The target was the ATP-dependent Clp protease adapter protein ClpS.

Target sequence: MTEHGFADVADPVVAPAKEKQKKRENKKQPRYNVILWDDDDHSYDYVIGMMRKLFGHTIDRGFVIARQVDSQGKAICLTTTMEHAELKRDQIHAFGKDRHIDRCKGSMKATIEPAPGE

Starting nanobody, numbered sequentially along its chain: QVQLVESVGGLVQPGDSLRLSCAASGPNSNPKVMAWFRQVPGKEREFVSHITSDGLTYYADSVEGRFTISRDSAKRTVYLQMNTLAPEDTAAYYCAADEILTLGQTRNLNWASWGQGTLVTVSS

All structures and binding outcomes here came from computational prediction, not from measurement.

## Candidate 1: L101A and T106F

The starting binder was the first template. In its CDR3, L101 lay against target Y44 and shared a backbone hydrogen bond with it, while T106 grazed target D70. L101A with T106F was expected to weaken binding. A101 kept both interactions and F106 rested on D70. A smaller side chain against Y44, or a nonpolar ring beside an acid, may have been the cost.

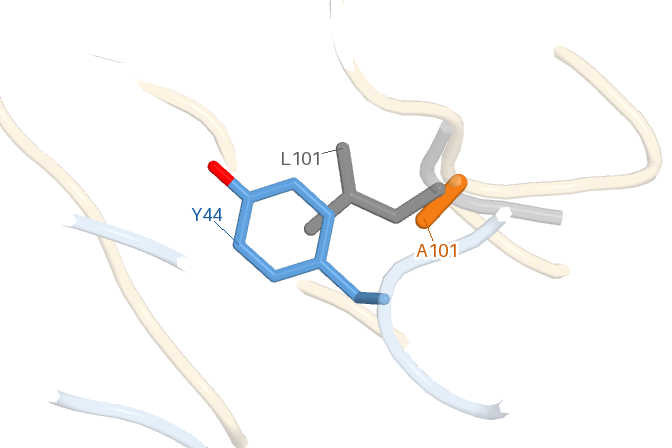
L101A beside target Y44, with the old side chain gray, the new one orange and target residues blue. These views use one predicted model apiece and draw its polar contacts as dashes; only those that persist from model to model count as bonds in the text.

## Candidate 2: L56Y and R107K

L56, in CDR2, touched target F63. R107, in CDR3, formed salt bridges with target D38, D40 and D70. With L56Y and R107K, the prediction showed no change from the template, which was kept. Y56 stayed on F63 and added a hydrogen bond to target D60. K107 kept the D38 bridge and a bond to the D70 backbone but lost the other bridges, so gain and loss may have cancelled.

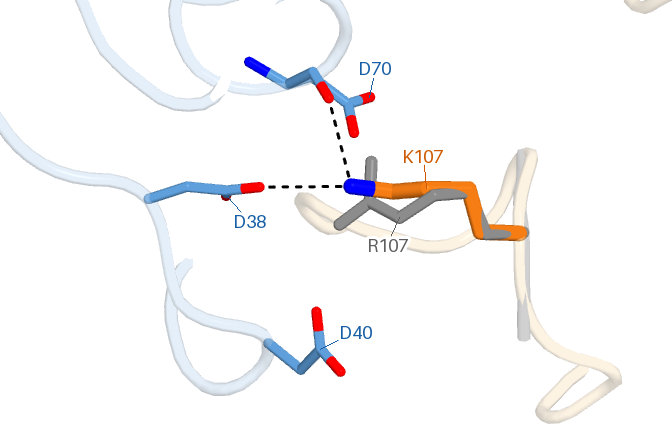
R107K with target D38, D40 and D70.

## Candidate 3: I100T and L101F

In CDR3, I100 rested on target H100 and L101 on target Y44. With I100T and L101F, predicted affinity stayed where it was, and neither edit was adopted. T100 made no lasting contact, while F101 preserved the packing and backbone bond with Y44. Position 101 appeared to accept an aromatic ring.

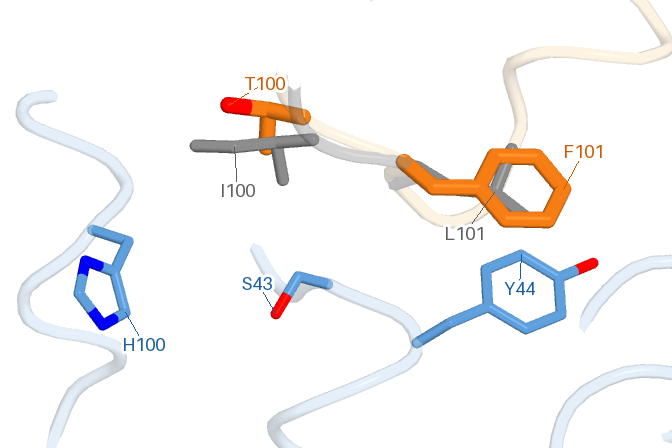
I100T and L101F with target S43, Y44 and H100.

## Candidate 4: K32A and G104L

K32, in CDR1, formed a salt bridge with target D45, and the backbone of G104, in CDR3, bonded to target D70. The K32A/G104L form was predicted to perform far worse than the template. It could not be placed reliably on the target, so its contacts offered no explanation. One possibility was that leucine fitted poorly where glycine had sat close to the target's acidic loop.

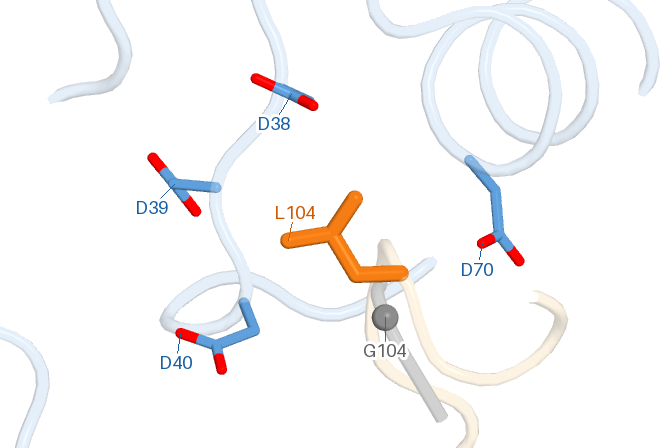
G104L with target D38, D39, D40 and D70.

## Candidate 5: L56Y and G104K

Binder L56 touched target F63, and G104 bonded to target D70. The L56Y/G104K variant's modelled grip was looser than before. Y56 again bonded to target D60, while K104 kept the backbone bond and lay along target D38, D39 and D40 without forming a salt bridge. Binder T102 lost target S43 and I101, and K32 lost target D45. Even a favorably charged side chain at 104 may have displaced the loop.

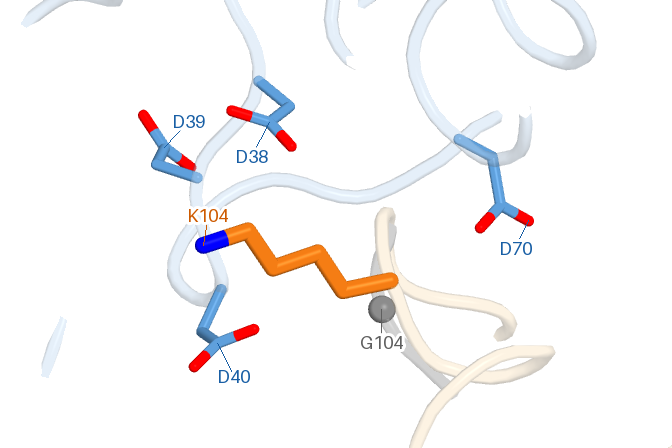
G104K with target D38, D39, D40 and D70.

## Candidate 6: Y58S and Q105R

Y58, in CDR2, leaned on target R67, whereas Q105, in CDR3, had no lasting partner. Predicted binding under Y58S and Q105R was impaired. S58 only brushed R67, and R105 only brushed target D70. The binder's K32 and T102 also lost target D45 and S43, respectively. The added positive charge apparently earned nothing to offset these losses, though neither edit could be blamed alone.

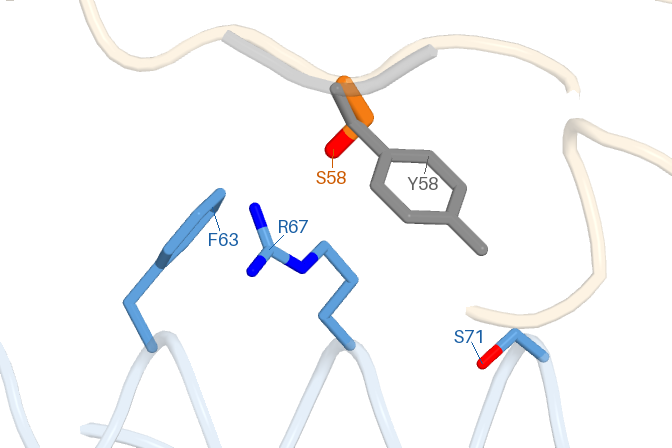
Y58S with target F63, R67 and S71.

## Candidate 7: T52I and L103F

T52, in CDR2, made no consistent contact. L103, in CDR3, sat among target H42, Y44, D70 and M108, sharing a backbone hydrogen bond with H42. T52I with L103F was expected to improve binding, and the pair entered the template.

I52 reached target F63. F103 kept the leucine's contacts and extended to target V47, A66 and V69, in the helices. Added nonpolar burial at either site plausibly outweighed the lost salt bridges from K32 to target D45 and from R107 to target D38.

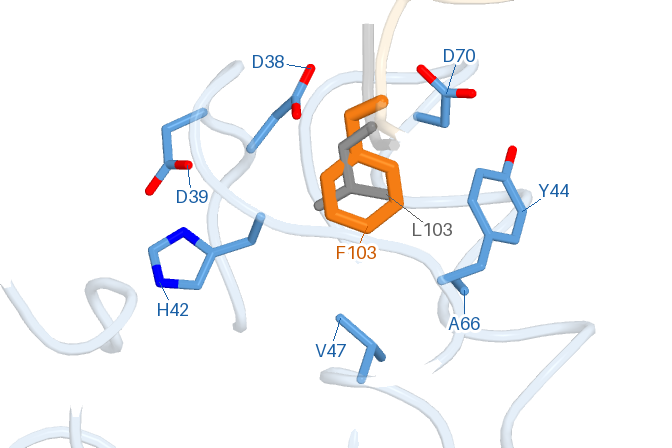
L103F with target H42, Y44, V47, A66 and D70.

## Candidate 8: Y58R and T102F

Binder Y58 lay against target R67, and T102, in CDR3, against target I101. For Y58R with T102F, the prediction was a regression from the template. R58 formed a salt bridge with target D70, while binder R107 left D70 and paired with target D38 and D40. F102 skimmed its neighbors without settling on any. The arginines may have competed for D70, or the ring may have been too bulky.

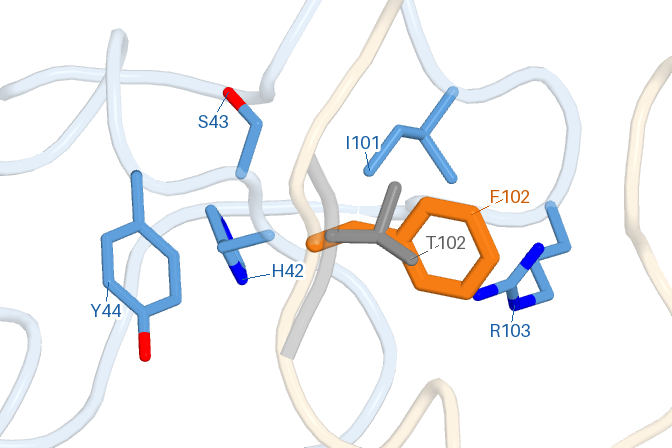
T102F with target H42, S43, Y44, I101 and R103.

## Candidate 9: Y58N and F103L

Binder Y58 touched target R67, and F103 filled the pocket between target H42 and the helices. With Y58N and F103L, predicted affinity rose. The new template thus differed from the start by T52I and Y58N.

N58 had no stable contact, and L103 gave up target V47, A66 and V69. Binder R107 regained target D38, and N110 met target R103. Those gains may have helped, but the contacts did not clearly explain the improvement. The deeper reach of phenylalanine seemed dispensable.

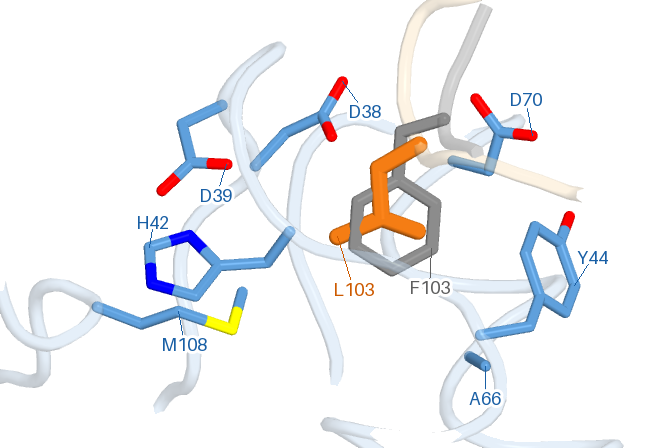
F103L with target H42, Y44, A66, D70 and M108.

## Candidate 10: L103P and N110R

Binder L103 occupied the pocket and bonded to the backbone of target H42, while N110, in CDR3, touched target R103. The L103P/N110R form was predicted to perform far worse than the template. P103 bonded to the backbone of target D39 instead. R110 formed a salt bridge with target D40, but R107 lost its bridge to target D70. Proline lacks a backbone NH and restricts the chain, which probably disrupted the pairing with H42.

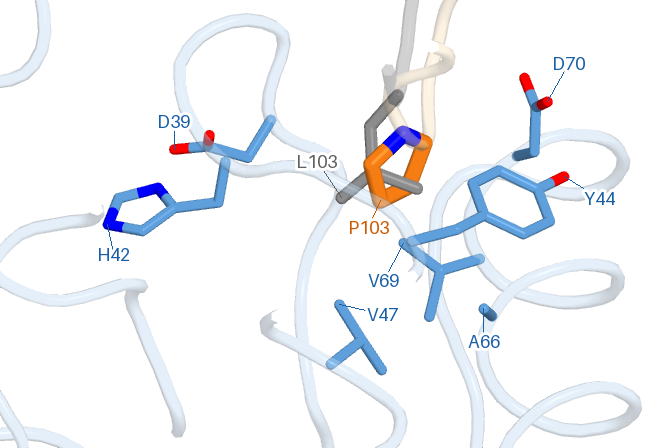
L103P with target D39, H42, Y44, V69 and D70.

## Candidate 11: D54E and L103F

D54, in CDR2, grazed target F63, and binder L103 sat in the pocket. The D54E/L103F variant's modelled grip was no tighter or looser than before, so the template stood. F103 again reached target V47, A66 and V69. E54 approached the like charge of target D45, although binder K32 regained its bridge to that residue. Repulsion may have offset the gains, or leucine and phenylalanine may simply have served about equally well.

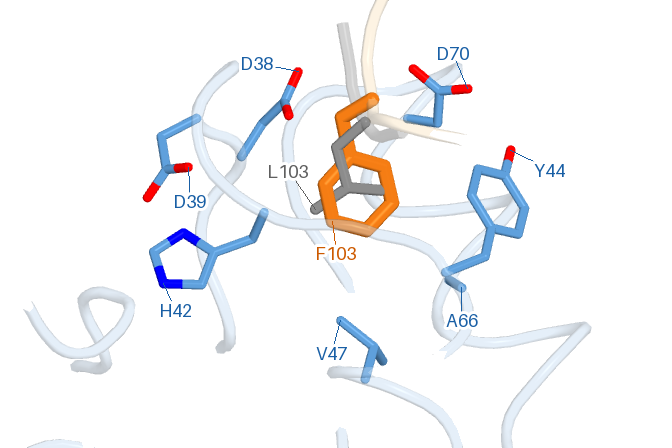
L103F with target H42, Y44, V47, A66 and D70.

## Candidate 12: G104H and R107H

Binder G104 bonded to target D70, and R107 formed salt bridges with target D38 and D70. Predicted binding under G104H and R107H was severely impaired. H104 hydrogen-bonded to target D38 and D40, but H107 retained only the bond to the D70 backbone. Histidine is mostly uncharged at neutral pH, so it was probably a poor substitute for arginine in this acidic patch. Replacing the glycine may have added to the penalty.

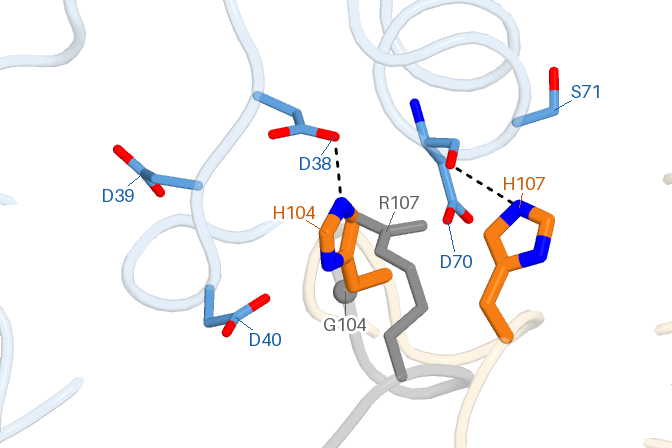
G104H and R107H with target D38, D39, D40 and D70.

## Candidate 13: I100V and L103Y

Binder I100 rested on target H100 and I101, and L103 lay in the pocket. I100V with L103Y was expected to weaken binding greatly. V100 made only glancing contact with target S43 and H100. Y103 kept the H42 backbone bond and added a hydrogen bond to the backbone of target A66, but lost its packing with H42 and M108. Since phenylalanine had been tolerated, burying a hydroxyl was a plausible cost, though I100V could also have contributed.

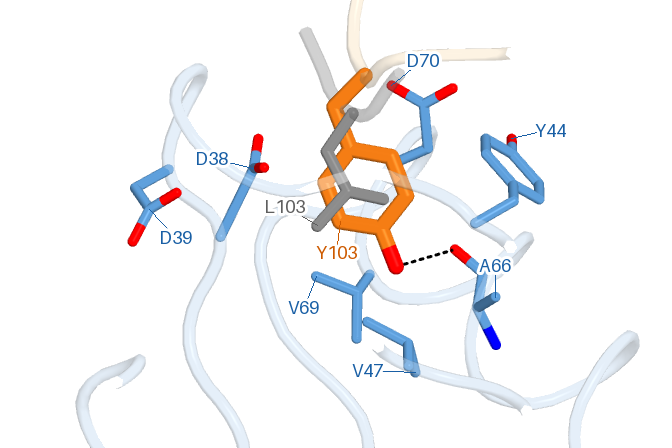
L103Y with target Y44, V47, A66, V69 and D70.

## Candidate 14: L56Y and G104R

Binder L56 touched target F63, and G104 bonded to target D70. For L56Y with G104R, the prediction was a step down from the template. Y56 shifted from F63 to target R67. R104 kept the backbone bond and, like lysine before it, lay along target D38, D39 and D40 without a salt bridge. The repeated pattern suggested a preference for glycine, although no edit at 104 had been tested alone.

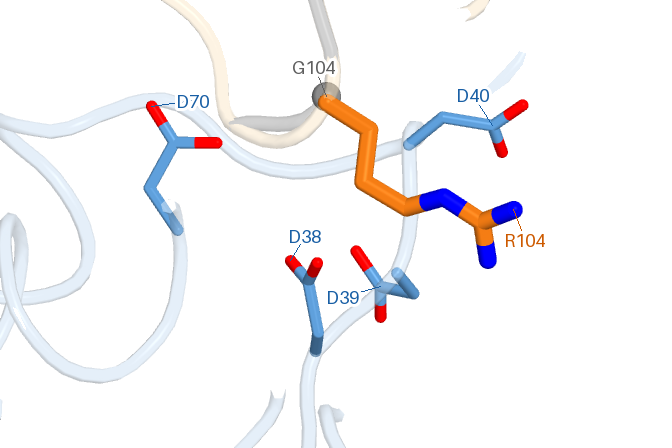
G104R with target D38, D39, D40 and D70.

## Candidate 15: N108A and N110S

In CDR3, N108 brushed target D40 and N110 touched target R103. With N108A and N110S, predicted affinity fell. Neither smaller residue held a contact. Candidate 11 had lost the R103 contact without a net penalty, so the contacts explained little. The asparagines may instead have supported the loop's shape.

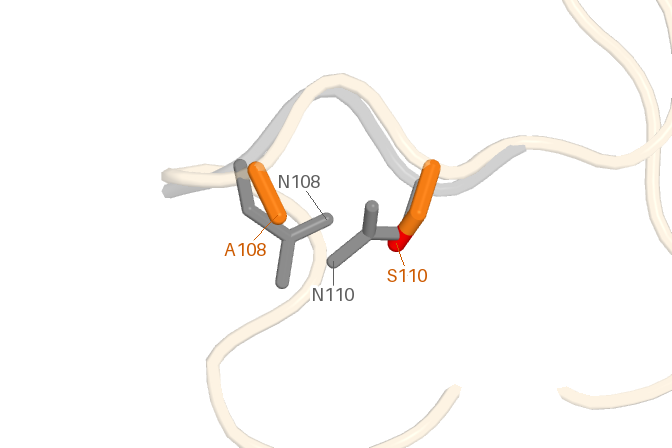
N108A and N110S, with the old binder overlaid on the new pose and no target residue near enough to draw.

## Candidate 16: L56M and L103H

Binder L56 lay on target F63, and L103 sat between target H42, Y44, D70 and M108. The L56M/L103H form was predicted to perform far worse than the template. Its position on the target was too uncertain for contacts to be read. A polar imidazole in a largely nonpolar pocket seemed a likelier cause than the conservative change to methionine.

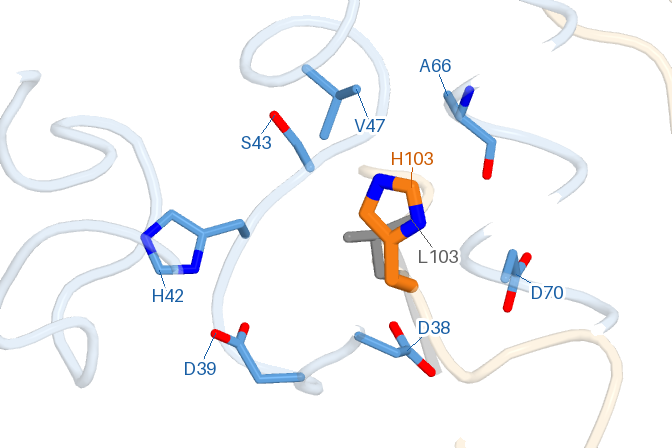
L103H with target H42, S43, V47, A66 and D70.

## Candidate 17: D54E and T57P

In CDR2, D54 grazed target F63 and T57 had no lasting contact. The D54E/T57P variant's modelled grip was tighter than before, and it became the template.

The backbone of P57 accepted a hydrogen bond from target R67. Binder L56 extended to target I59, and H50 returned to F63. E54 again sat near target D45, with the bridge from binder K32 restored. Proline may have stiffened CDR2 in a shape suited to this helix. D54E had brought no net gain in candidate 11, which hinted at T57P without isolating it.

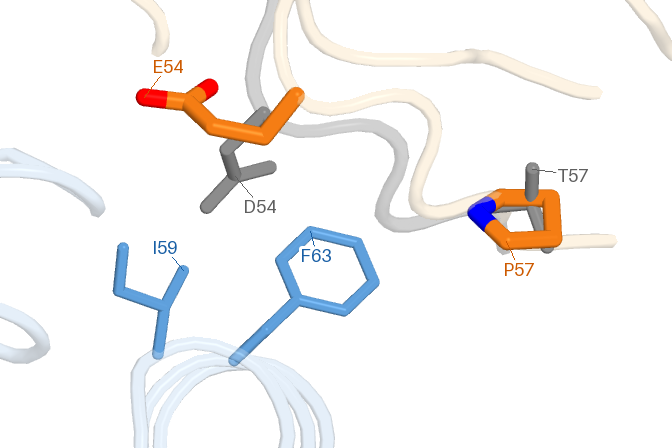
D54E and T57P with target I59 and F63, the old binder overlaid on the new pose.

## Candidate 18: L56I and I100V

Binder L56 spanned target I59, D60 and F63, and I100 rested on target H100. Predicted binding under L56I and I100V was sharply impaired. I56 retained only F63, and V100 scarcely reached target S43 and H100. Binder H50 lost F63, and K32 lost target D45. Isoleucine branches close to the backbone and may have unsettled CDR2. I100V had now appeared in two large declines, but I100T had lost H100 with no net penalty, so that contact alone was an unlikely explanation.

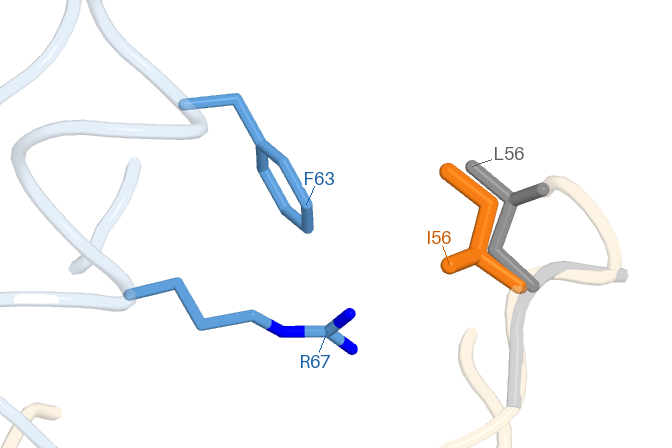
L56I with target F63 and R67, the old binder overlaid on the new pose.

## What the target wanted

The best design was candidate 17, carrying T52I, D54E, T57P and Y58N. It was predicted to bind far better than the start, with a confidently modelled interface.

Final sequence: QVQLVESVGGLVQPGDSLRLSCAASGPNSNPKVMAWFRQVPGKEREFVSHIISEGLPNYADSVEGRFTISRDSAKRTVYLQMNTLAPEDTAAYYCAADEILTLGQTRNLNWASWGQGTLVTVSS

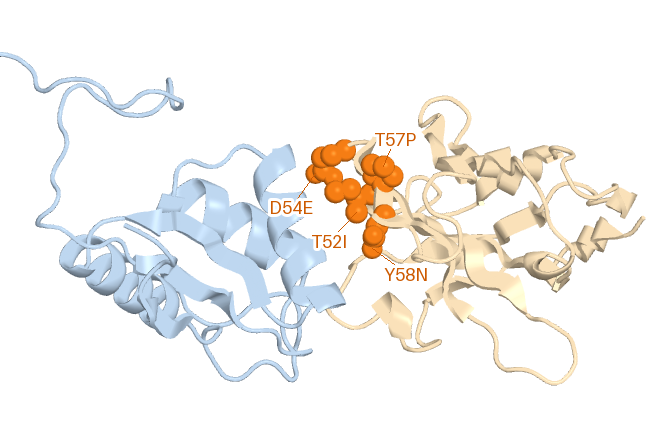
The final complex, with the target pale blue, the binder pale orange and side chains that differ from the start shown as orange spheres.

Every retained edit lay in CDR2. There the predictions favored nonpolar I52 and L56, alongside H50, around target F63, with P57 and N58 against target R67. Tyrosine was not needed at 58. E54 was tolerated near target D45, which paired with binder K32.

In CDR3, the predictions favored the starting residues. L101 and L103 paired their backbones with target Y44 and H42, flanked by I100 on target H100 and T102 on target I101. Both leucine positions also accepted phenylalanine. Glycine was preferred at 104, and position 107 wanted a positive charge facing target D38 and D70, with lysine a possible alternative to arginine.

Because edits came in pairs, individual penalties remained inferences. The predictions argued against proline or polar rings at 103, any tested replacement of G104, histidine at 107, valine at 100, isoleucine at 56, and shortening N108 and N110 together. Extra positive charges brought no predicted gain, however acidic the neighboring target surface.